# Substitutions in an antibody Fv against acyl-coenzyme A thioesterase THEM4

The target, THEM4: MCFCCGPRNPVGLKLTFETLPDGRMRTYWTPRPEHQGFKEIVHGGLVATLMDEVMIRLLHALGIRAVTAELSTRFLRPLRTGKRYRFESRLLEDKGRVVTAEAEGFDEESGERVARGSAKCVRVRGPSAS

The starting Fv, with the heavy and light chains each numbered sequentially: VH: EVQLQESGPSLVKPSQTLSLTCSVTGDPTSSGYWSWIRKFPGNKLEYMGYIESNGDTLYHPSLKSRISITRDTSKNQHYLQLSSVTTEDTATYYCANIGKGYWGEGTLVTVSA VL: DIVLTQSPATLSVTPGDSVSLSCRASQSVIVILHWYQQKSHESPRLLIKYARQLDSGIPSRFSGSGSGTDFTLSINSVETEDFGMYFCQQLKDAIHTFGGGTKLEIK

The two are predicted to dock like this:
């Protein structure tokens, strides 16, 4: 029932993710009209959600259990509902407790970068173990 | 079962262009990087470059002036061209899909006058 | 280029021994490091991806560990089919490089 990727979440984005051999993660998103903040312009908070999700899903796919402690998103161009966007993330640093990643969003048709950002993620312990 | 097979000449003269074909058969779940790797005498592996499904390429800088990797999706084939070869290019050449862990059997190419 | 240094160059063991093979990177590759096996007259075979994830069909006696610059491939109780060459590969940098290999041979 995840908002971003859960196939059964009726209000979810239903994103699917691909881990590339070089350790990047990629997803595609075509925002629907209900995702707008201004008419035809995607809500900035949802863009930040895409950025966060593609970074945290990368960490988890690579076996790094972490949660986002700090998210930075820079909006370079407005995203439009109905257009297809590609979001990619990669690891930046692993300092033990803190792992950082970066992400970019692109208009898939024009190739133009529409967003960029980074996250500081903090490793979490698994269930209590000896 | 995905199978990759290299084909092309086993002997190439210096200064000529080495041309190899990678043919892919079987279940073609084809995401990832379609790569060319070579193994020199003495077991040294060199990653030559790749082509993605969208056509983007990346080449090893030392080869960038001499290498071309292309594809023909209708034939499910990828191609390596390496120009201006010397005896230093003698190696076993592999095609591979690194993301899926598939490698061809390799083909030995000898560069000799 | 990120240089991968594998050690030892050759490791001679008796079947049943447990062994560890080292791969050290000249700069951090985080966990973007893969391990391959290549036996005589065969193509390389992916064993471990992303430092520690067994590829499908790989026996559980193989395991990978490490992050950053220091990585280890471990084989618990070596079997006769395990002798051959082992390579690490990093894909963190755009120029994907391999280590020089470790030969695992019968004592």
């Amino acid at each position: 029932m995840c908002f971003c990727c859960g196939p059964r979440n009726p209000v979810g984005l239903k994103l699917t993710f691909e881990t590339l051999p070089d350790g990047r993660m990629r997803t595609y998103w075509t925002p629907r009209p209900e995702h707008q903040g201004f008419k035809e312009i995607v809500h900035g908070g949802l863009v930040a959600t895409l950025m966060d999700e593609v970074m945290i899903r990368l960490l988890h796919a690579l076996g790094i259990r972490a949660v986002t402690a700090e998210l930075s998103t820079r909006f370079l161009r407005p995203l439009r509902t109905g257009k297809r966007y590609r979001f990619e993330s990669r690891l930046l640093e692993d300092k033990g407790r803190v792992v950082t990643a970066e992400a970019e969003g692109f208009d898939e048709e024009s190739g133009e970068r529409v967003a960029r950002g980074s996250a500081k993620c903090v490793r979490v312990r698994g269930p209590s173990a000896s | 079962e995905v199978q990759l097979q290299e084909s092309g000449p086993s002997l190439v003269k210096p200064s000529q262009t080495l041309s190899l074909t990678c043919s892919v058969t079987g279940d073609p779940t084809s995401s990832g990087y379609w790569s060319w790797i070579r193994k020199f005498p003495g077991n040294k592996l060199e990653y030559m470059g790749y082509i993605e499904s969208n056509g983007d390429t990346l080449y090893h800088p030392s080869l960038k002036s001499r290498i071309s990797i292309t594809r023909d999706t209708s034939k499910n084939q990828h191609y390596l061209q390496l120009s201006s070869v010397t005896t230093e290019d003698t190696a076993t050449y592999y095609c591979a899909n690194i993301g899926k862990g598939y490698w061809g059997e390799g083909t030995l190419v000898t560069v000799s006058a | 280029d990120i240089v991968l240094t594998q050690s030892p160059a050759t490791l001679s063991v008796t079947p049943g021994d447990s062994v560890s093979l080292s791969c050290r990177a000249s700069q951090s590759v985080i966990v973007i490091l893969h391990w391959y096996q290549q036996k005589s007259h065969e193509s390389p075979r992916l064993l471990i991806k992303y430092a520690r994830q067994l590829d499908s069909g790989i026996p559980s006696r193989f395991s990978g560990s490490g992050s950053g610059t220091d990585f280890t491939l471990s084989i618990n109780s070596v079997e006769t089919e395990d002798f051959g060459m082992y390579f690490c590969q990093q894909l963190k940098d755009a120029i994907h490089t391999f280590g020089g290999g470790t030969k695992l041979e019968i004592k």

All structures and outcomes here came from computation, and none was measured in an experiment.

## Round 1: heavy Y33->R / light Y50->R

Heavy Y33->R / light Y50->R came out far behind the starting design in the prediction. Heavy Y33, in CDR-H1, had rested against target P21 and D22 and hydrogen-bonded to target D22 and R24. Light Y50, in CDR-L2, had contacted target L62 and hydrogen-bonded to the backbone of target L20.

The variant could not be placed reliably on the target. Trading two aromatic rings for flexible, charged side chains probably removed too much packing, though the damage could not be assigned to either one. The starting Fv remained the working design.

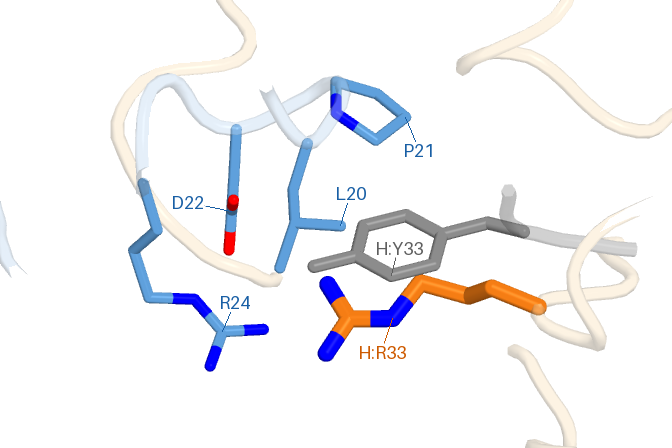
Heavy Y33->R is overlaid on the earlier pose near target L20, P21, D22 and R24, with the old side chain in gray, the new one in orange and target residues in blue. Dashes in these pictures mark polar contacts in a single prediction; the description keeps to bonds found in a majority of the models.

## Round 2: light L91->K

With light L91->K, predicted affinity decreased sharply. This CDR-L3 leucine had packed against target P21 and D22, and the lysine variant had no dependable binding geometry. A lysine near an aspartate can look attractive, but burying its charge beside a proline may have cost more than a salt bridge could return. Leucine was kept.

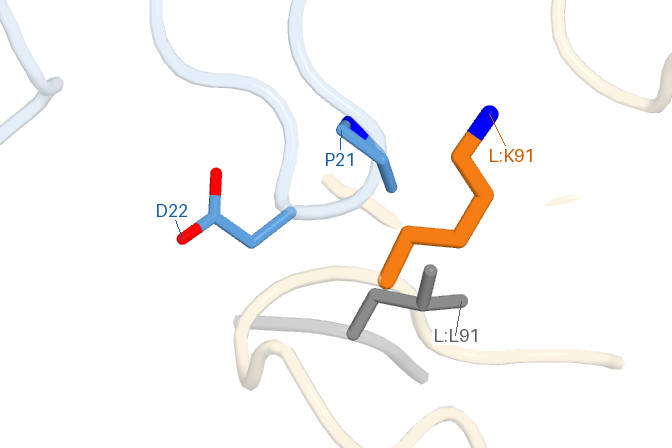
Light L91->K is shown beside target P21 and D22.

## Round 3: heavy G99->V / light Q53->F

The pair heavy G99->V / light Q53->F was predicted to be harmful. In CDR-H3, valine packed against target P21, which glycine had only grazed. In CDR-L2, phenylalanine exchanged the glutamine's hydrogen bond to the target A61 backbone for contact with target L62 and G63. Heavy Y33 also gained a hydrogen bond to target E18.

These added contacts did not explain the decline, although a bulky ring may have fitted poorly against that stretch of target backbone. The pair was not adopted.

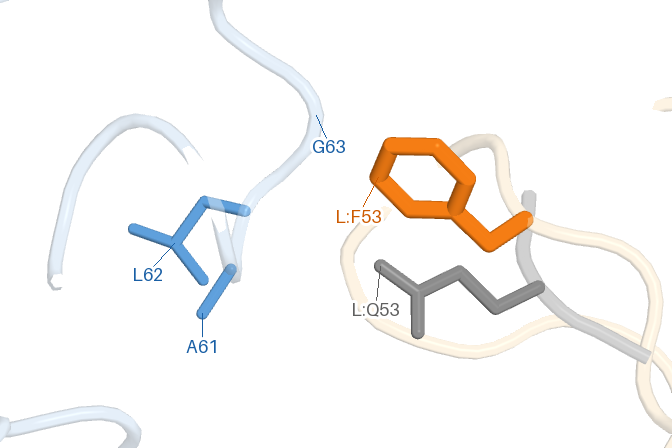
Light Q53->F is shown with target A61, L62 and G63.

## Round 4: heavy Y33->D

Heavy Y33->D caused a large decrease in predicted affinity. No trustworthy pose emerged, so there were no new contacts to inspect. Aspartate removed the ring that had covered target P21 and would have put a negative charge near target D22, either of which could have destabilized the interface. The working design stayed as it was.

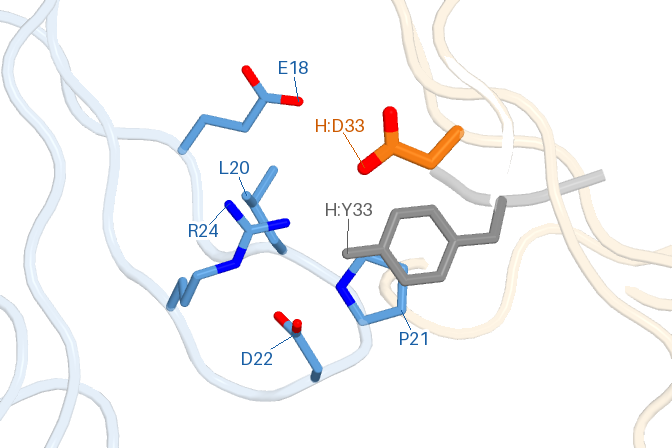
Heavy Y33->D is shown among target E18, L20, P21, D22 and R24.

## Round 5: heavy Y33->F / light I30->L

Heavy Y33->F / light I30->L came out ahead in the prediction. Phenylalanine preserved the packing against target P21 and D22 while giving up the tyrosine's hydrogen bonds. In CDR-L1, the new leucine still lay against target L91 and E93 but no longer reached target D94.

The ring at heavy 33 therefore seemed to matter more than its hydroxyl, perhaps because those hydrogen bonds scarcely repaid the cost of displacing water. Neither substitution was tested alone, and no new contact accounted for the gain. Both entered the working design.

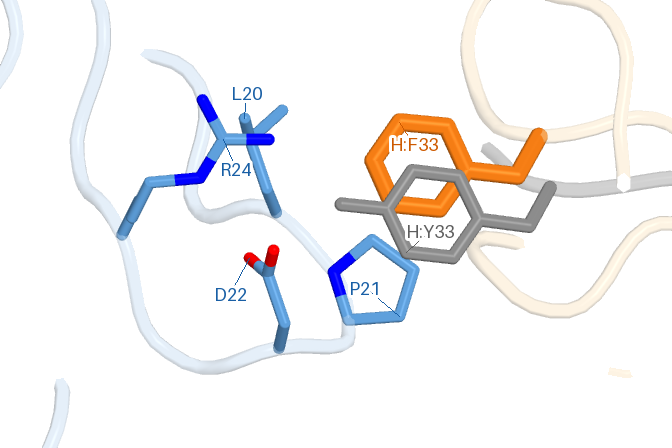
Heavy Y33->F is shown with target L20, P21, D22 and R24.

## Round 6: light V31->A / light Y50->T

Together, light V31->A / light Y50->T were predicted to be very harmful. Both original residues had touched target L62, and the tyrosine had also contacted target T19 and hydrogen-bonded to the target L20 backbone. Neither smaller replacement held a lasting contact, and light I32 lost its hold on target L62 too. The likely cause was the collapse of a hydrophobic cluster around that target leucine. Both substitutions were discarded.

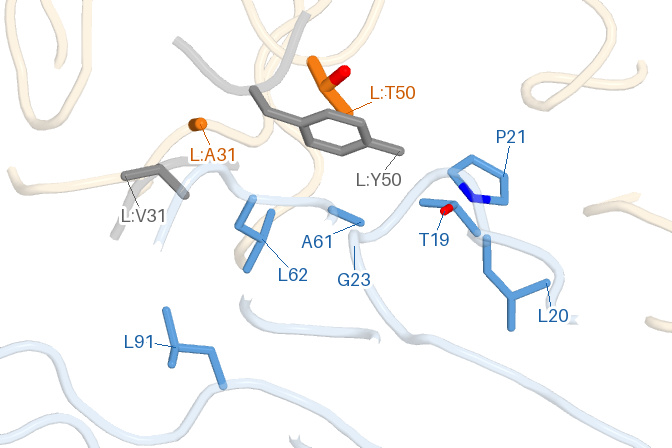
Light Y50->T and light V31->A are shown with target T19, L20, P21, G23, A61, L62 and L91.

## Round 7: light I32->L

Predicted affinity increased with light I32->L. The CDR-L1 isoleucine had contacted target D22, G23 and L62, whereas leucine engaged only target L62, and the Fv shifted. Heavy Y50 now met target P21, light Q53 hydrogen-bonded to the target L62 backbone, and heavy E52 moved near the like-charged target E18. Light H34 lost its hydrogen bond to the target P21 backbone, light L30 left target E93, and light Y50 left target T19.

This mixed exchange offered no single explanation. Moving the side-chain branch one carbon outward may have let the whole interface settle more comfortably. Light L32 was carried forward.

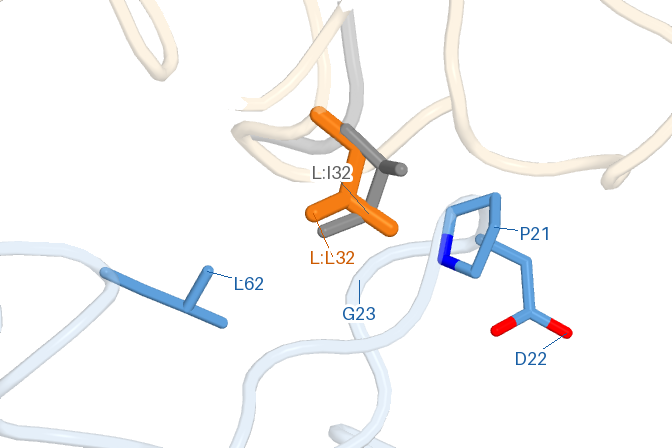
Light I32->L is shown near target P21, D22, G23 and L62.

## Round 8: heavy I98->T / heavy G99->V

The CDR-H3 pair heavy I98->T / heavy G99->V was predicted to be helpful. Heavy 98 had no persistent target contact before or after. At heavy 99, valine reached target T19 and P21, where glycine had made no stable contact. Elsewhere, light L32 picked up target G23, light A94 met target P21, and light L91 formed a backbone-to-backbone hydrogen bond with target G23.

Filling space beside the target proline was a plausible reason, though threonine could have helped indirectly by shaping the loop. Since the same valine had appeared in round 3, suspicion for that earlier decline leaned toward light Q53->F, with the caveat that the backgrounds differed. Both substitutions joined the working design.

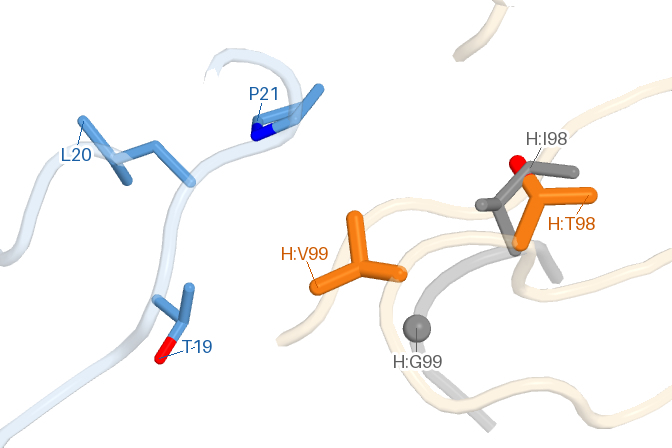
Heavy G99->V and heavy I98->T are shown with target T19, L20 and P21.

## Round 9: heavy F33->M / light L91->A

Heavy F33->M / light L91->A fell far behind the working design in the prediction. Heavy F33 had by now spanned target E18, L20 and P21, and methionine retained only the proline. Light A91 merely brushed target P21, D22 and G23, without the backbone hydrogen bond. Heavy G32 also lost its backbone hydrogen bond to target E18, and light L32 slipped off target G23.

Both replacements were hydrophobic, which suggested that shape and size mattered as well for holding this target loop. Neither was kept.

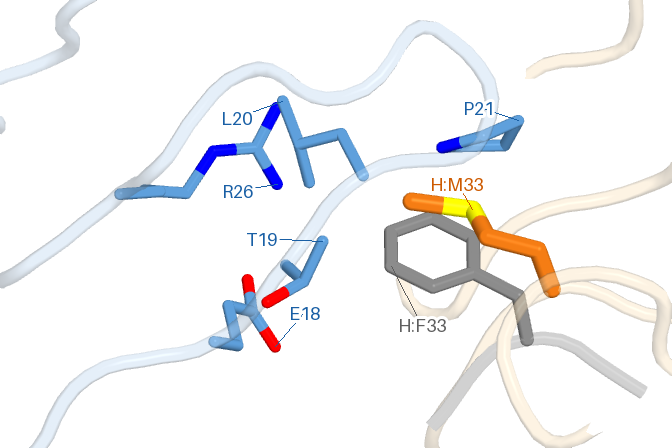
Heavy F33->M is shown with target E18, T19, L20, P21 and R26.

## Round 10: heavy S31->H / light L91->Y

Predicted affinity decreased steeply for heavy S31->H / light L91->Y. Histidine lost the serine's faint contact with target E18. Tyrosine lay against target G23 and L62, but the backbone hydrogen bond to target G23 disappeared. Heavy G32 and F33 both let go of target E18.

New contacts from heavy E52, heavy S53 and light Y50, to target P21, E18 and I64 respectively, did not compensate. The larger residue at light 91 may have pushed the target loop out of position, although histidine could have contributed. The pair was dropped.

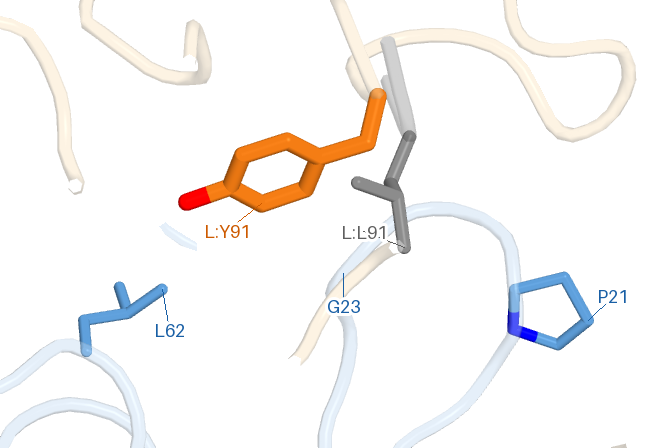
Light L91->Y is shown beside target P21, G23 and L62.

## Round 11: heavy S31->G / light L32->V

Heavy S31->G / light L32->V came out behind in the prediction. Glycine, like serine, only skimmed target E18. The clearer change was at light 32, where leucine had packed against target G23 and L62 and valine hardly reached even the former. The shorter side chain was the likelier cause, and the working design was retained.

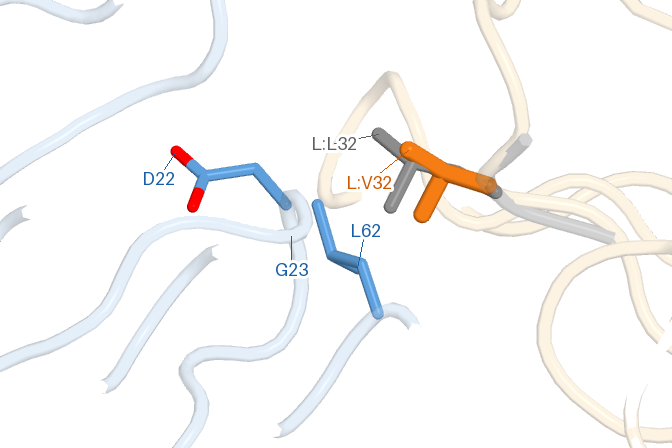
Light L32->V is shown with target D22, G23 and L62.

## Round 12: heavy S31->G

On its own, heavy S31->G was predicted to be harmless, leaving the design about level. The marginal contact with target E18 persisted, so the serine side chain apparently contributed little. This pointed to light L32->V as the source of the loss in round 11. With no clear gain, the glycine was not adopted.

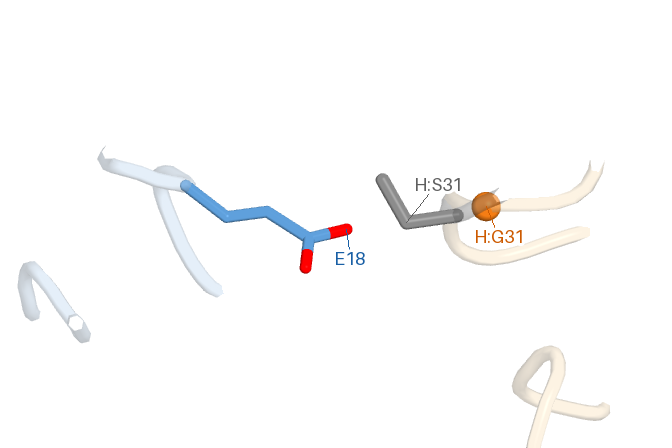
Heavy S31->G is shown next to target E18.

## Round 13: light Q53->S / light D93->L

Light Q53->S / light D93->L left predicted affinity essentially unchanged. Serine gave up the hydrogen bond to the target A61 backbone and only grazed target L62 and G63, while light Y50 gained contact with target A61. Light 93 stayed at the fringe of target P21 and D22 as either aspartate or leucine. The glutamine's hydrogen bond thus seemed dispensable, or at least easy to offset. Neither substitution was carried forward.

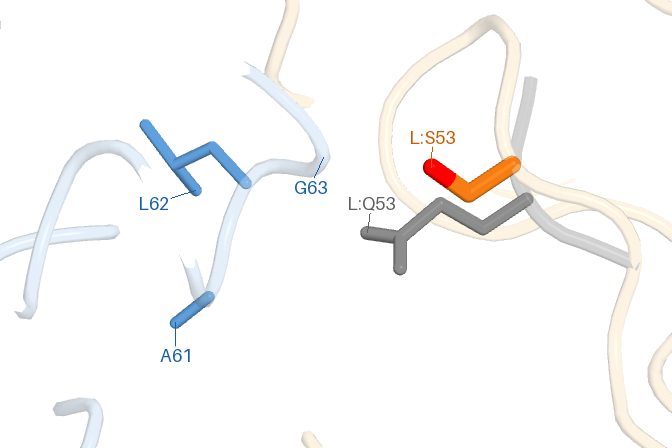
Light Q53->S is shown with target A61, L62 and G63.

## Round 14: light L32->A / light K92->L

The combination light L32->A / light K92->L was predicted to be severely harmful. Light L32 had bridged target G23 and L62, whereas light K92 had made only glancing contact with target D22. The variant had no reliable pose. Further shortening of light 32 would fit the trend seen with valine, but removing a positive charge near target D22 might also have mattered. Both were rejected.

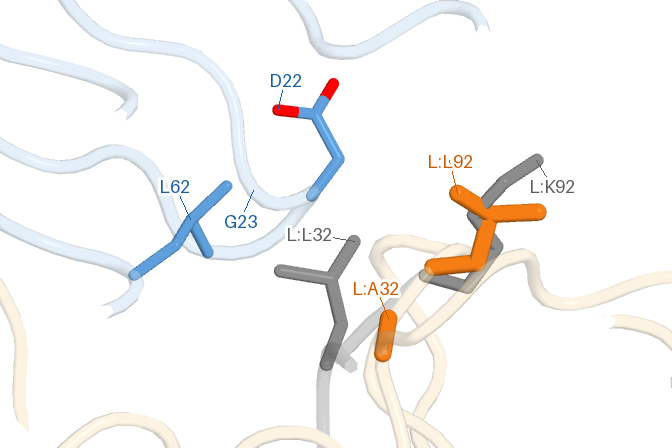
Light L32->A and light K92->L are shown with target D22, G23 and L62.

## Round 15: heavy G32->R

Heavy G32->R came out about even in the prediction. The glycine's backbone hydrogen bond to target E18 gave way to arginine packing against that residue. Heavy E52 no longer sat close to the like-charged target E18, but the arginine approached another positive charge, target R26. Gains and losses may have cancelled, and glycine stayed.

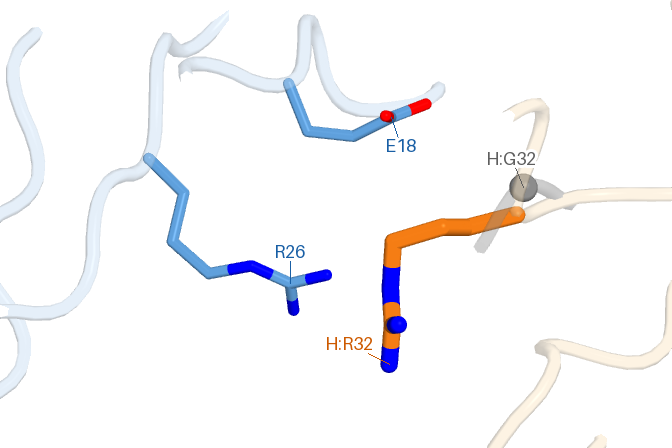
Heavy G32->R is shown with target E18 and R26.

## Round 16: heavy S31->N / light A94->S

Predicted affinity held roughly steady with heavy S31->N / light A94->S. Asparagine remained at the edge of target E18. At light 94, the alanine's packing against target P21 became a faint touch on target P21 and D22. Both sites appeared peripheral enough to accept small polar residues. The working design did not change.

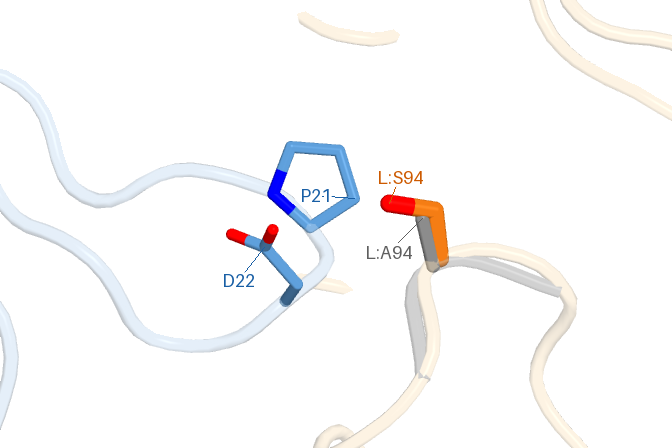
Light A94->S is shown beside target P21 and D22.

## Round 17: heavy F33->V / light H96->W

Heavy F33->V / light H96->W finished far behind in the prediction. Valine kept target P21 but lost target E18 and L20. Light H96, in CDR-L3, had both packed against target P21 and hydrogen-bonded to its backbone, whereas tryptophan made no stable contact.

The Fv shifted, separating heavy G32 from target E18 and light L32 from target G23. Fresh packing by heavy V99, light L30 and light Y50 did not make up the difference. Too little bulk on one side of the target proline and too much on the other probably spoiled the fit, though the effects were not separated. The pair was discarded.

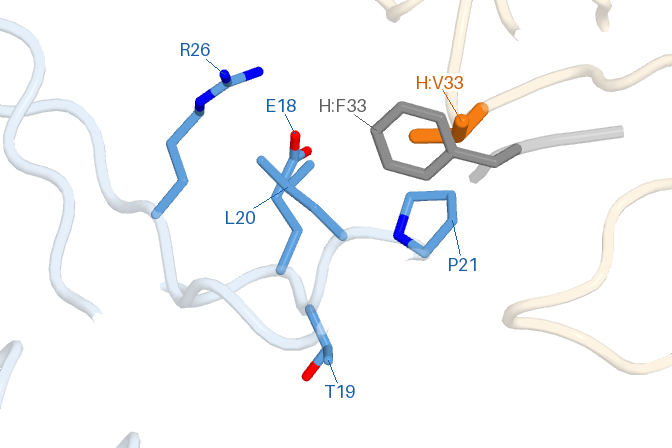
Heavy F33->V is shown with target E18, T19, L20, P21 and R26.

## The resulting design

The best design overall was the one from round 8, which came out far ahead of the starting Fv in the prediction. It carried heavy Y33->F / heavy I98->T / heavy G99->V / light I30->L / light I32->L.

Its sequence: VH: EVQLQESGPSLVKPSQTLSLTCSVTGDPTSSGFWSWIRKFPGNKLEYMGYIESNGDTLYHPSLKSRISITRDTSKNQHYLQLSSVTTEDTATYYCANTVKGYWGEGTLVTVSA VL: DIVLTQSPATLSVTPGDSVSLSCRASQSVLVLLHWYQQKSHESPRLLIKYARQLDSGIPSRFSGSGSGTDFTLSINSVETEDFGMYFCQQLKDAIHTFGGGTKLEIK

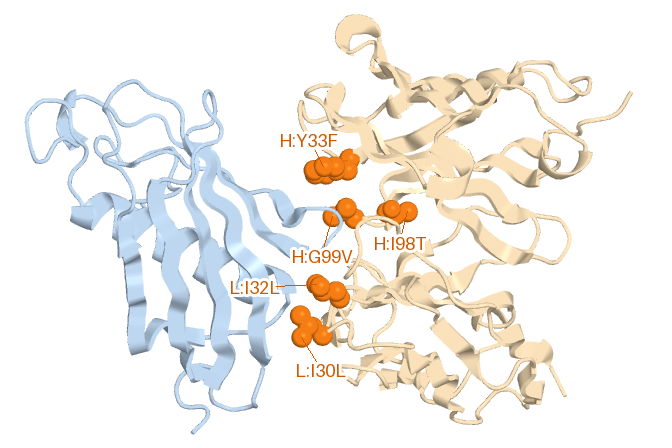
The whole final complex is shown with the target in pale blue, the binder in pale orange and the side chains that differ from the start as orange spheres.

## What the predictions favored against THEM4

The predictions favored a close, largely nonpolar fit around target P21 and its neighbors. Heavy 33 did best with an aromatic ring and did not appear to need a hydroxyl. Heavy V99, introduced alongside heavy T98, added compact packing, while heavy Y50, light A94 and light H96 also surrounded the proline. Light 91 did best as leucine, perhaps because that size let its backbone pair with target G23.

The other anchor was target L62, enclosed by light V31, L32 and Y50. Light 32 gave the clearest preference, with leucine ahead of both isoleucine and valine. Farther out, light L30 lay against target L91 and heavy E52 formed a salt bridge with target R26. Heavy 31 and 32 and light 53, 93 and 94 tolerated some substitutions without predicted benefit.

The predictions argued most directly against charge at heavy 33 or light 91 and against shortening light 32. Paired substitutions also cautioned against losing the ring at heavy 33, trimming light 31 and 50, making light 91 much smaller or larger, and placing bulky aromatics at light 53 or 96. Overall, predicted affinity was highest when side chains matched the space around target P21 and L62, even at the expense of some hydrogen bonds.